# An antibody Fv against a Microviridae nonstructural protein

The surface this antibody covers on its target, a nonstructural protein from Microviridae, is assembled from several strands, a short stretch of helix and the loops between them. It mixes aromatic and aliphatic side chains with charged groups and exposed backbone. Every structure and outcome described here comes from computational prediction, and none from experiment.

Target sequence: MITPMFCVYDITANLFGAPFLATNAPVAIRQFQQELTNEQVSGPMQTHPQDFKLFEVAVFNNEHGRILPHDQPLFLYQGSAKN

Starting Fv: VH: EVQLQQSGPELVKPGASVKMSCKASGYHTFNSQIHWVKQKPGQGLEWIGYINLDTGNTKYNEKFKGKATLTSDKSSSTAYMELSSLTSEDSAVYYCARETSMDYWGQGTLVTVSA VL: DIVMTQSPATLSVTPGDRVSLSCRASQSVSDYFHWYRQKSHESPRLLIKYAIVLESGIPSRFSGSGSGSDFTLSINSVEPEDVGVYYCQNSKSYPLTFGSGTKLEIK

Folding the sequences together gives this model.
């Protein structure tokens, strides 16, 4: 099975966070949107959502244990500032 | 705010070349792709290729290899497209757009090839 | 190249109608699929990205569905401002390809 792999990019830190798997790009986008609006947490993603981008960086083949990187990260979504 | 500002319209003769620009502003351009799209009058959209503003990497639609050349200036966040050996088939509006999901578009550059 | 086939070519509707626009890919594009609207004399505008994700600033009357090779854009109550040409787009593989468009008109 081939599963896409994602990273959140912190614009201010100029770094990608730890990679994670999700079923597909729409699911990853929905989870990211939910995390940006998570009222139980007051981290940088919640206070400055506009500073974070979501990328798809690779696929994971669970039959061979192989990570197949994309030629370049695929932009999926960027957070928006809250009112 | 995100903006893609394109250069003005061009009136050119057959056989000439034209170079147009797309200046990106209002966002962090790390690993940002600028895509180019052709639209002939009253017709649909045709993808030409992209350039990565950060790395300079390009990819072309095979149909436009030899016709279009994509370059960029990283310091000014500007992408360029040059069209060579122009014919009437090259008369179109040329758009630049950000990323494969093309969430922002420039206003278009009209190229008219006339004898 | 992945061929994107849109139907119908033209759709004439009355304001308030619920409409659906169809797009079929010649091979699976998974969820790497987008919808645009182009109004007369304007640049295209992204409506739906990754098949189902509504773009910021787009009215909630727009929705996308489908995955793989069959996709639908729905407008649950058409407004006069929705007039334009709607394009679907493959972003699964290069070259990126667009459908030929569906023109939405008001009767």
């Amino acid at each position: 099975m081939i599963t896409p792999m994602f990273c959140v990019y912190d614009i201010t830190a100029n770094l990608f966070g730890a990679p994670f798997l999700a079923t597909n790009a729409p699911v990853a986008i929905r989870q990211f949107q939910q995390e940006l609006t998570n009222e139980q947490v007051s981290g940088p993603m919640q206070t400055h959502p506009q500073d974070f981008k979501l990328f798809e960086v690779a696929v994971f083949n669970n039959e061979h244990g192989r990570i197949l990187p994309h030629d370049q990260p695929l932009f999926l979504y960027q957070g928006s500032a809250k009112n | 705010e995100v903006q893609l500002q394109q250069s003005g319209p061009e009136l050119v003769k057959p056989g000439a070349s034209v170079k147009m620009s797309c200046k990106a502003s209002g966002y962090h351009t790390f690993n940002s792709q600028i895509h180019w799209v052709k639209q002939k009058p009253g017709q649909g959209l045709e993808w030409i290729g992209y350039i990565n503003l950060d790395t300079g990497n390009t990819k072309y639609n095979e149909k436009f290899k030899g016709k279009a050349t994509l370059t960029s200036d990283k310091s000014s966040s500007t992408a360029y497209m040059e069209l060579s050996s122009l014919t009437s088939e090259d008369s179109a509006v040329y758009y630049c757009a950000r990323e494969t999901s093309m969430d922002y578009w420039g206003q278009g550059t009209l190229v008219t090839v006339s004898a | 190249d992945i061929v994107m086939t849109q139907s119908p070519a033209t759709l004439s509707v009355t304001p308030g109608d619920r409409v659906s626009l169809s797009c079929r890919a010649s091979q699976s594009v998974s969820d790497y699929f987008h919808w645009y609207r182009q109004k007369s004399h304007e640049s295209p505008r992204l409506l739906i990205k990754y098949a189902i994700v509504l773009e910021s600033g787009i009215p909630s009357r727009f929705s996308g569905s489908g995955s793989g090779s069959d996709f639908t854009l729905s407008i649950n109550s058409v407004e006069p401002e929705d007039v334009g040409v709607y394009y679907c787009q493959n972003s699964k593989s290069y070259p990126l390809t667009f459908g030929s468009g569906t023109k939405l008109e008001i009767k």

Numbering runs sequentially along each chain, without an antibody numbering scheme. Antibody residues are marked heavy or light, and all others belong to the target.

The heavy chain meets Tyr9, Ile11, Phe16 and Lys53 through CDR-H1, Gln72 through CDR-H2, and Leu74 and Phe75 through CDR-H3. The light chain covers the helical residues Ala25, Pro26 and Ile29 and reaches Glu56, Leu74, Phe75 and Leu76 on the strands. Each mutant is built on the reference, the best design so far, and compared with it.

## Light Val53Tyr

With light Val53Tyr, the modelled interaction gets much weaker. The CDR-L2 valine rests against Pro26 and Ile29, whereas the tyrosine mutant cannot be placed reliably on the target. A compact side chain suits this helical surface, and a phenol ring is probably too large. The valine stays.

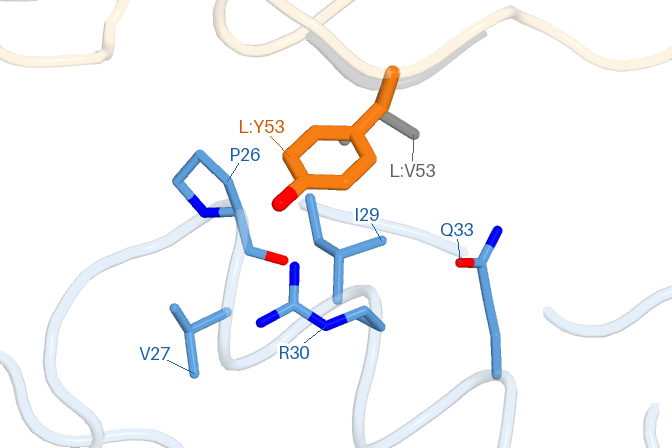
Light Val53Tyr overlaid on the earlier pose near Pro26, Ile29 and Arg30, with the old side chain gray, the new one orange and target residues blue. Only one of the repeated predictions is pictured each time, with dashes for its possible hydrogen bonds; a bond that most other predictions lack is treated as absent in the text.

## Heavy Asn52Ser, heavy Asp103Ala and light Asp31Leu

Combining heavy Asn52Ser, heavy Asp103Ala and light Asp31Leu makes the modelled interface deteriorate. The shorter serine in CDR-H2 only grazes Gln72, losing the asparagine's hydrogen bond. The alanine in CDR-H3 gives up a marginal contact with Phe75, while the leucine in CDR-L1 keeps Pro26 and adds Asn24. Heavy Arg98 also comes close to the like-charged Lys53. The lost bond and this repulsion are both plausible costs, but they cannot be separated. None of the changes is kept.

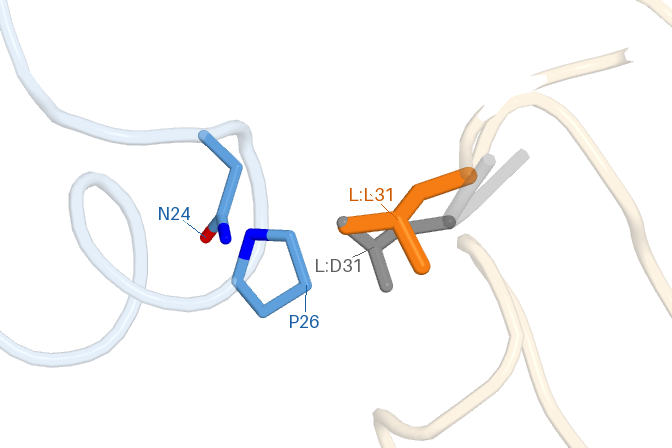
Light Asp31Leu beside Asn24 and Pro26.

## Light Tyr50Ala

The modelled interface deteriorates sharply with light Tyr50Ala. This CDR-L2 tyrosine lies against Ala25, Pro26, Ile29 and Leu76 and hydrogen-bonds to the backbone of Phe75, linking helix and strand. A methyl group can hardly span that space, which likely explains why no dependable arrangement of the complex emerges. The reference keeps its tyrosine.

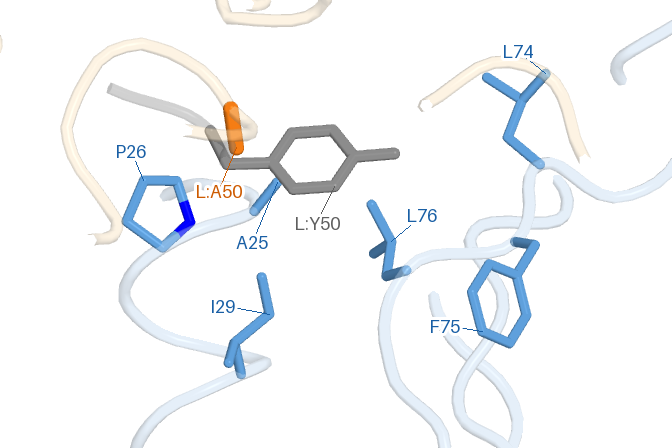
Light Tyr50Ala among Ala25, Pro26, Ile29, Phe75 and Leu76.

## Heavy Asn31Leu

Heavy Asn31Leu makes the modelled interaction stronger. The CDR-H1 asparagine merely brushes Phe55, Gln72 and Pro73, but leucine settles against Phe16 and Pro73. Their nonpolar rings offer little to an amide, so a hydrocarbon side chain is probably the better partner. This mutant becomes the reference.

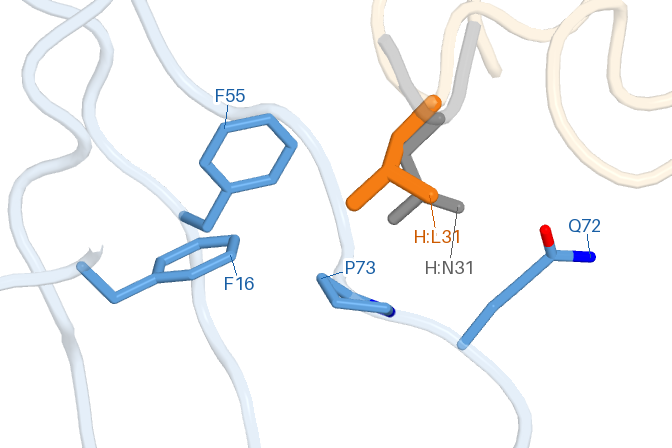
Heavy Asn31Leu with Phe16, Phe55, Gln72 and Pro73.

## Heavy His28Glu, heavy Asp103Ile and light Ile52Tyr

When heavy His28Glu, heavy Asp103Ile and light Ile52Tyr are made together, the modelled interaction becomes far weaker. In the reference, the CDR-H1 histidine touches Ile11 and makes a backbone hydrogen bond with Lys53, the aspartate skims Phe75, and the CDR-L2 isoleucine sits on Pro26. The mutant's position is too uncertain to assign new contacts or single out a cause. It is set aside.

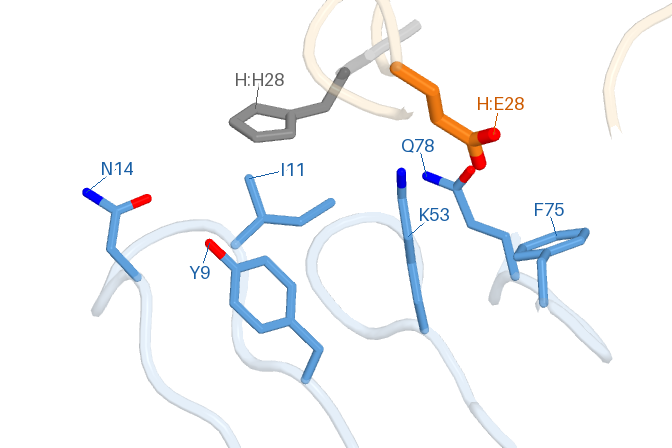
Heavy His28Glu superimposed on the earlier pose near Tyr9, Ile11 and Lys53.

## Heavy Tyr50Asn, light Tyr32Arg and light Lys49Asn

Heavy Tyr50Asn, light Tyr32Arg and light Lys49Asn leave the modelled interface about as it was. In CDR-L1, arginine replaces the tyrosine's hydrogen bond to Glu56 with a salt bridge and still lies against Leu74. Heavy Phe30 also gains a backbone hydrogen bond with Lys53.

Against this, heavy position 50 lets go of Gln72, and light framework position 49 loses its hydrogen bond to the Leu76 backbone. Heavy Thr100 no longer rests on Leu74, nor light Tyr50 on Pro26. Gains and losses may cancel, and the reference stands.

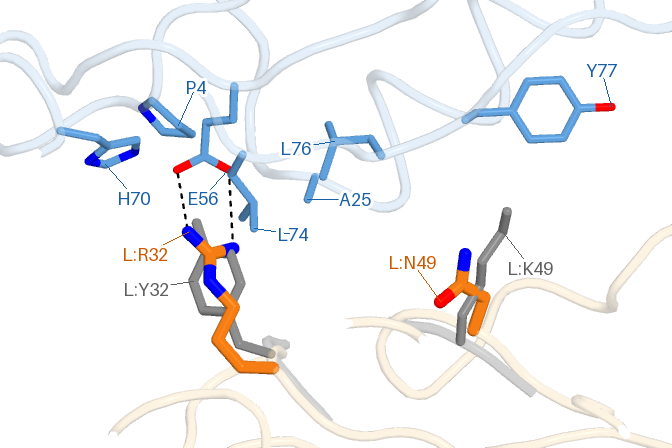
Light Tyr32Arg and light Lys49Asn near Glu56, Leu74 and Leu76.

## Heavy His28Glu, heavy Asp103Tyr and light Tyr32Ile

A large deterioration of the modelled interface follows heavy His28Glu, heavy Asp103Tyr and light Tyr32Ile. No trustworthy complex is predicted, so the fate of the contacts with Ile11, Lys53 and Phe75 is unknown. Isoleucine cannot reproduce the light tyrosine's hydrogen bond to Glu56, which may contribute. However, this mutant shares heavy Glu28 and the loss of heavy Asp103 with an earlier, similarly poor one, so these remain suspects too. Nothing is carried forward.

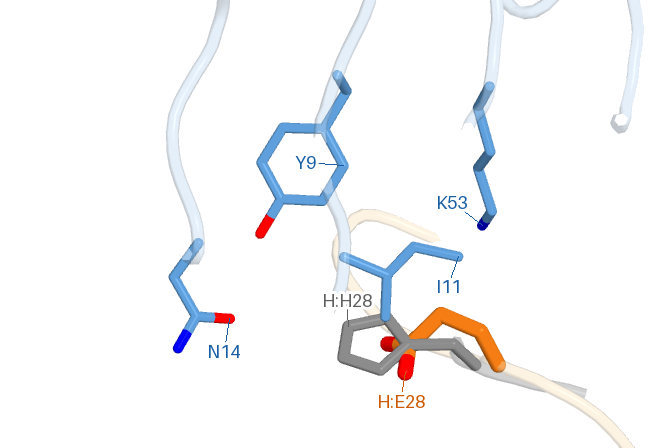
Heavy His28Glu with Tyr9, Ile11, Asn14 and Lys53.

## Heavy Asn52Arg

Heavy Asn52Arg weakens the modelled interaction greatly. Asparagine hydrogen-bonds to Gln72, while the arginine mutant finds no convincing position on the target. Arginine can donate hydrogen bonds too, but is much longer and charged. Taken with the serine mutant, this suggests a site matched to the reach of a short amide. Asparagine is retained.

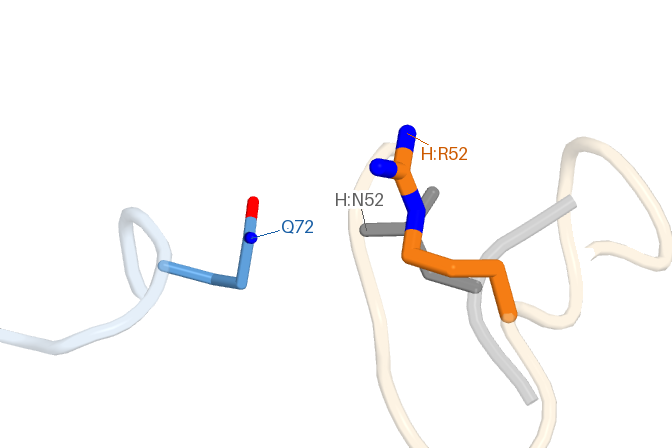
Heavy Asn52Arg next to Gln72.

## Light Asp31Pro

Light Asp31Pro makes no appreciable difference to the modelled interaction. Aspartate and proline both rest on Pro26, so this contact appears not to need a carboxylate. The reference is unchanged.

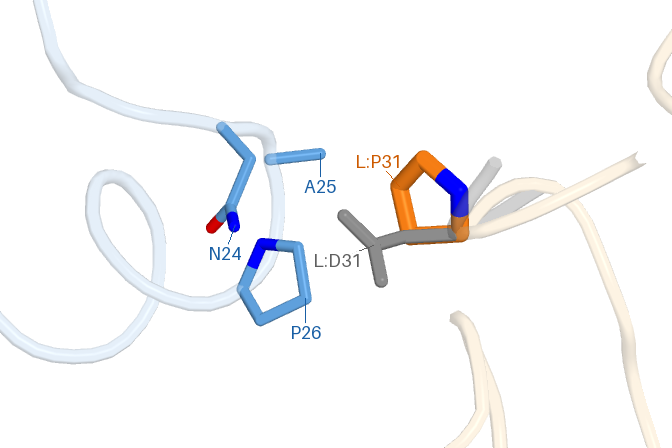
Light Asp31Pro near Asn24, Ala25 and Pro26.

## Light Tyr32Leu

Under light Tyr32Leu, the modelled interface deteriorates severely. Tyrosine contacts Leu74 and Glu56 and hydrogen-bonds to the latter, but with leucine the Fv has no reliable placement. Leucine might suit Leu74, yet it offers the carboxylate nothing. Since arginine was tolerated in one combination and isoleucine appeared in a much poorer one, the position seems to need a donor that reaches Glu56. Leucine is rejected.

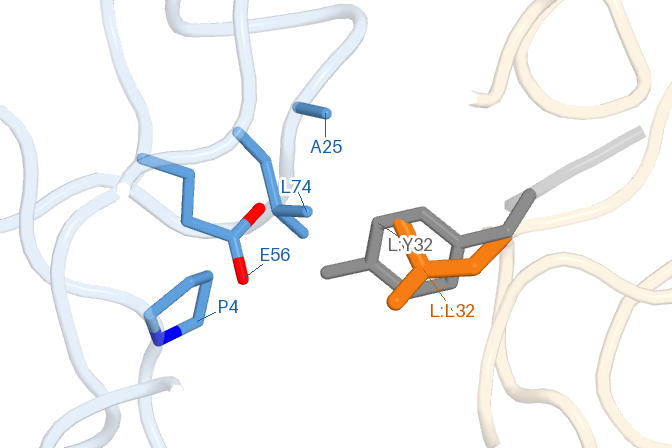
Light Tyr32Leu with Ala25, Glu56 and Leu74.

## Heavy Thr100Asn, light Tyr32Lys and light Ile52Glu

With heavy Thr100Asn, light Tyr32Lys and light Ile52Glu, the modelled interface improves. The CDR-H3 asparagine touches Leu74 as threonine did. The lysine also lies against Leu74 and forms a salt bridge with Glu56 in place of the tyrosine's hydrogen bond. The glutamate preserves the contact with Pro26 and adds a salt bridge to Arg30.

Elsewhere, light Asp31 gains a hydrogen bond to the Ala25 backbone, and heavy Tyr50 stops packing against Gln72. Complementary charge is a plausible explanation, though no one change can take the credit. All three enter the new reference.

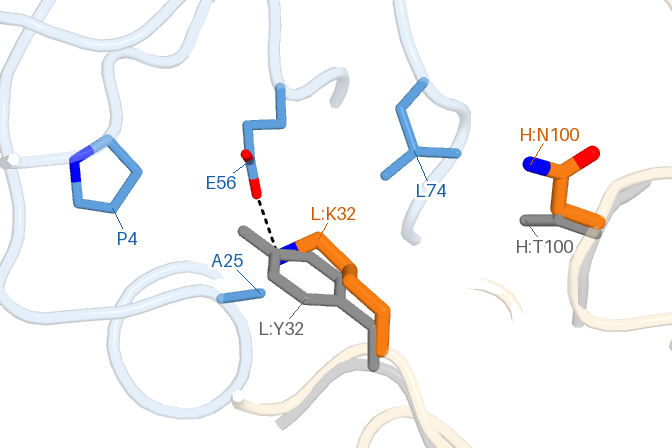
Light Tyr32Lys and heavy Thr100Asn near Glu56 and Leu74.

## Heavy His28Asp

The modelled interaction grows stronger with heavy His28Asp. Aspartate preserves the histidine's contact with Ile11 and its backbone hydrogen bond with Lys53, and now also packs against that lysine and forms a salt bridge. The added charge pair probably accounts for the gain. Glutamate carries the same charge but appeared only in much weaker combinations, where either its extra length or the accompanying changes could be responsible. The aspartate mutant becomes the reference.

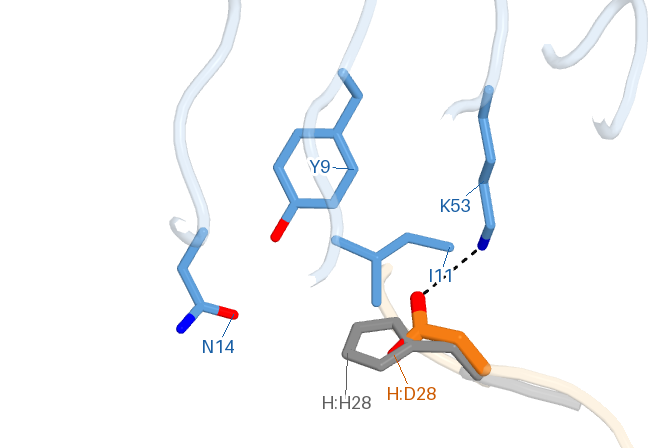
Heavy His28Asp beside Tyr9, Ile11 and Lys53.

## Heavy Glu99Leu

Heavy Glu99Leu leaves the modelled interaction far weaker. The CDR-H3 glutamate lies against Phe75, and the leucine mutant yields no credible complex. Leucine would seem a natural partner for a phenyl ring, so the contacts do not explain this result. The glutamate may help shape its loop, and it stays.

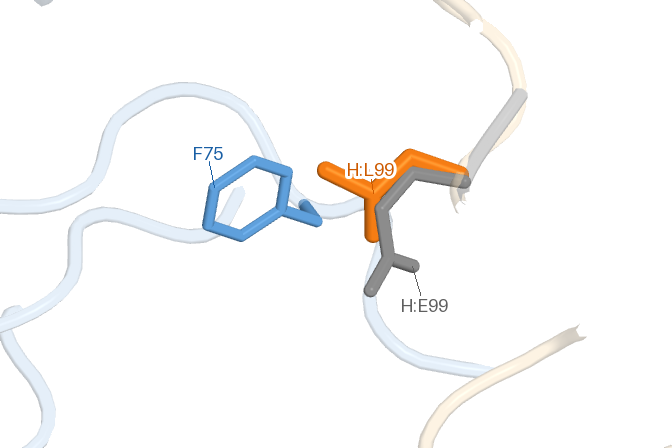
Heavy Glu99Leu laid over the earlier pose beside Phe75.

## Light Glu52Leu

After light Glu52Leu, the modelled interaction is essentially unchanged. Leucine keeps the contact with Pro26 but loses the salt bridge to Arg30. That bridge therefore seems dispensable, or else nonpolar packing compensates for it. The reference retains glutamate.

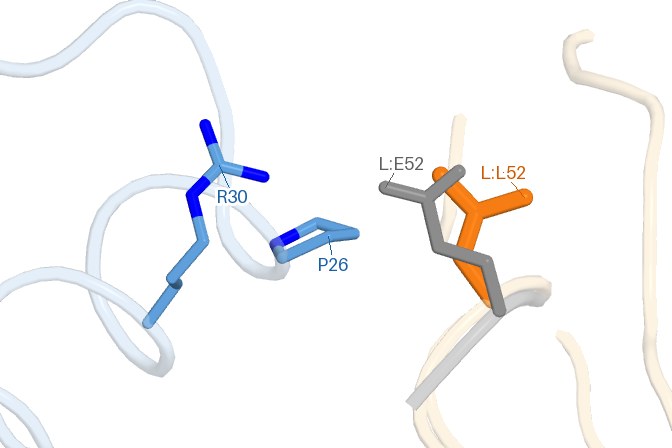
Light Glu52Leu with Pro26 and Arg30.

## Heavy Tyr50His

The modelled interface holds roughly steady with heavy Tyr50His. The CDR-H2 tyrosine hydrogen-bonds to Gln72, whereas the smaller histidine makes no lasting contact with the target. The bond appears to add little, and the reference remains in place.

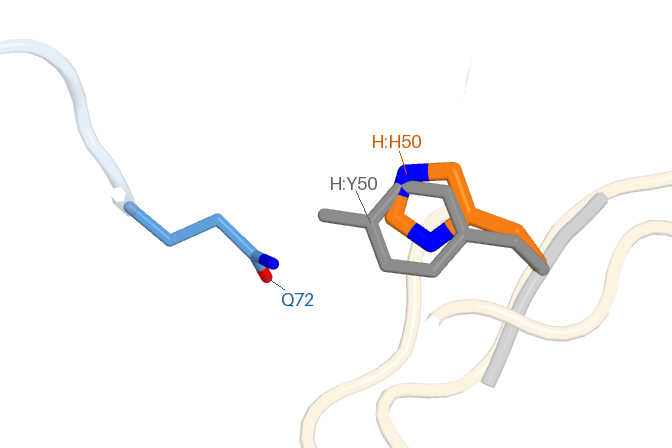
Heavy Tyr50His near Gln72.

## Heavy Tyr50Phe

Heavy Tyr50Phe has little effect on the modelled interface. Removing the hydroxyl eliminates the hydrogen bond and leaves the ring just brushing Gln72. As with histidine, the loss is tolerated, perhaps because other heavy-chain groups still engage that glutamine. Tyrosine is kept.

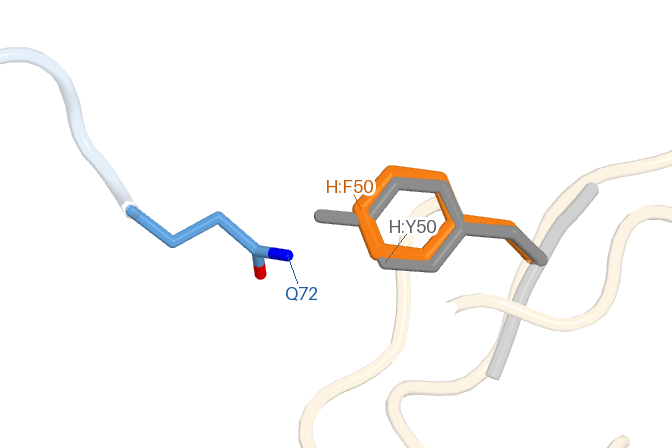
Heavy Tyr50Phe alongside Gln72.

## The resulting design

The best design overall carries heavy His28Asp, Asn31Leu and Thr100Asn with light Tyr32Lys and Ile52Glu. Its modelled interaction is far stronger than that of the starting Fv, and its interface is predicted with confidence. In this complex, heavy Leu31 rests on Pro73, and heavy Gln33 joins heavy Tyr50 and Asn52 in hydrogen bonding to Gln72.

Final Fv: VH: EVQLQQSGPELVKPGASVKMSCKASGYDTFLSQIHWVKQKPGQGLEWIGYINLDTGNTKYNEKFKGKATLTSDKSSSTAYMELSSLTSEDSAVYYCARENSMDYWGQGTLVTVSA VL: DIVMTQSPATLSVTPGDRVSLSCRASQSVSDKFHWYRQKSHESPRLLIKYAEVLESGIPSRFSGSGSGSDFTLSINSVEPEDVGVYYCQNSKSYPLTFGSGTKLEIK

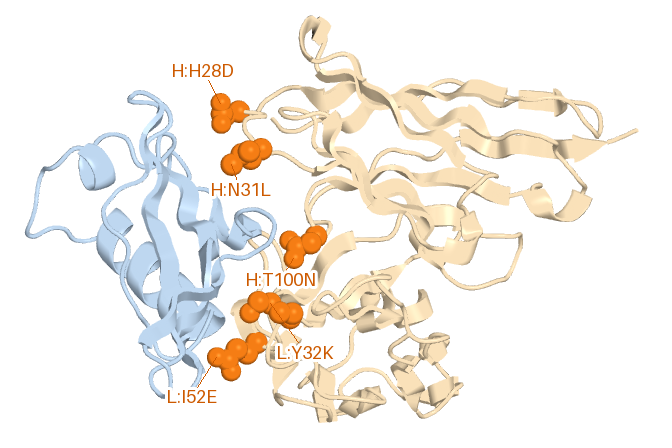
The whole final complex, with the target pale blue, the antibody pale orange and side chains that differ from the start as orange spheres.

## What the target wants from a binder

On the light chain, the predictions favor tyrosine at position 50 to span helix and strand, with a compact valine at 53 against Pro26 and Ile29. Light position 32 should offer Glu56 a hydrogen bond or a positive charge while lying against Leu74.

On the heavy chain, they favor aspartate at 28 facing Lys53, leucine at 31 by Pro73, asparagine at 52 for Gln72, and glutamate at 99 beside Phe75. Heavy Phe30 covers Tyr9 and Phe16, though it is never varied. There is more freedom at heavy 50, light 31 and light 52, where some substitutions cost little.

The predictions argue against shrinking light Tyr50, putting a bulky ring at light 53, lengthening heavy 52 to arginine, and placing a purely aliphatic side chain at light 32 or heavy 99.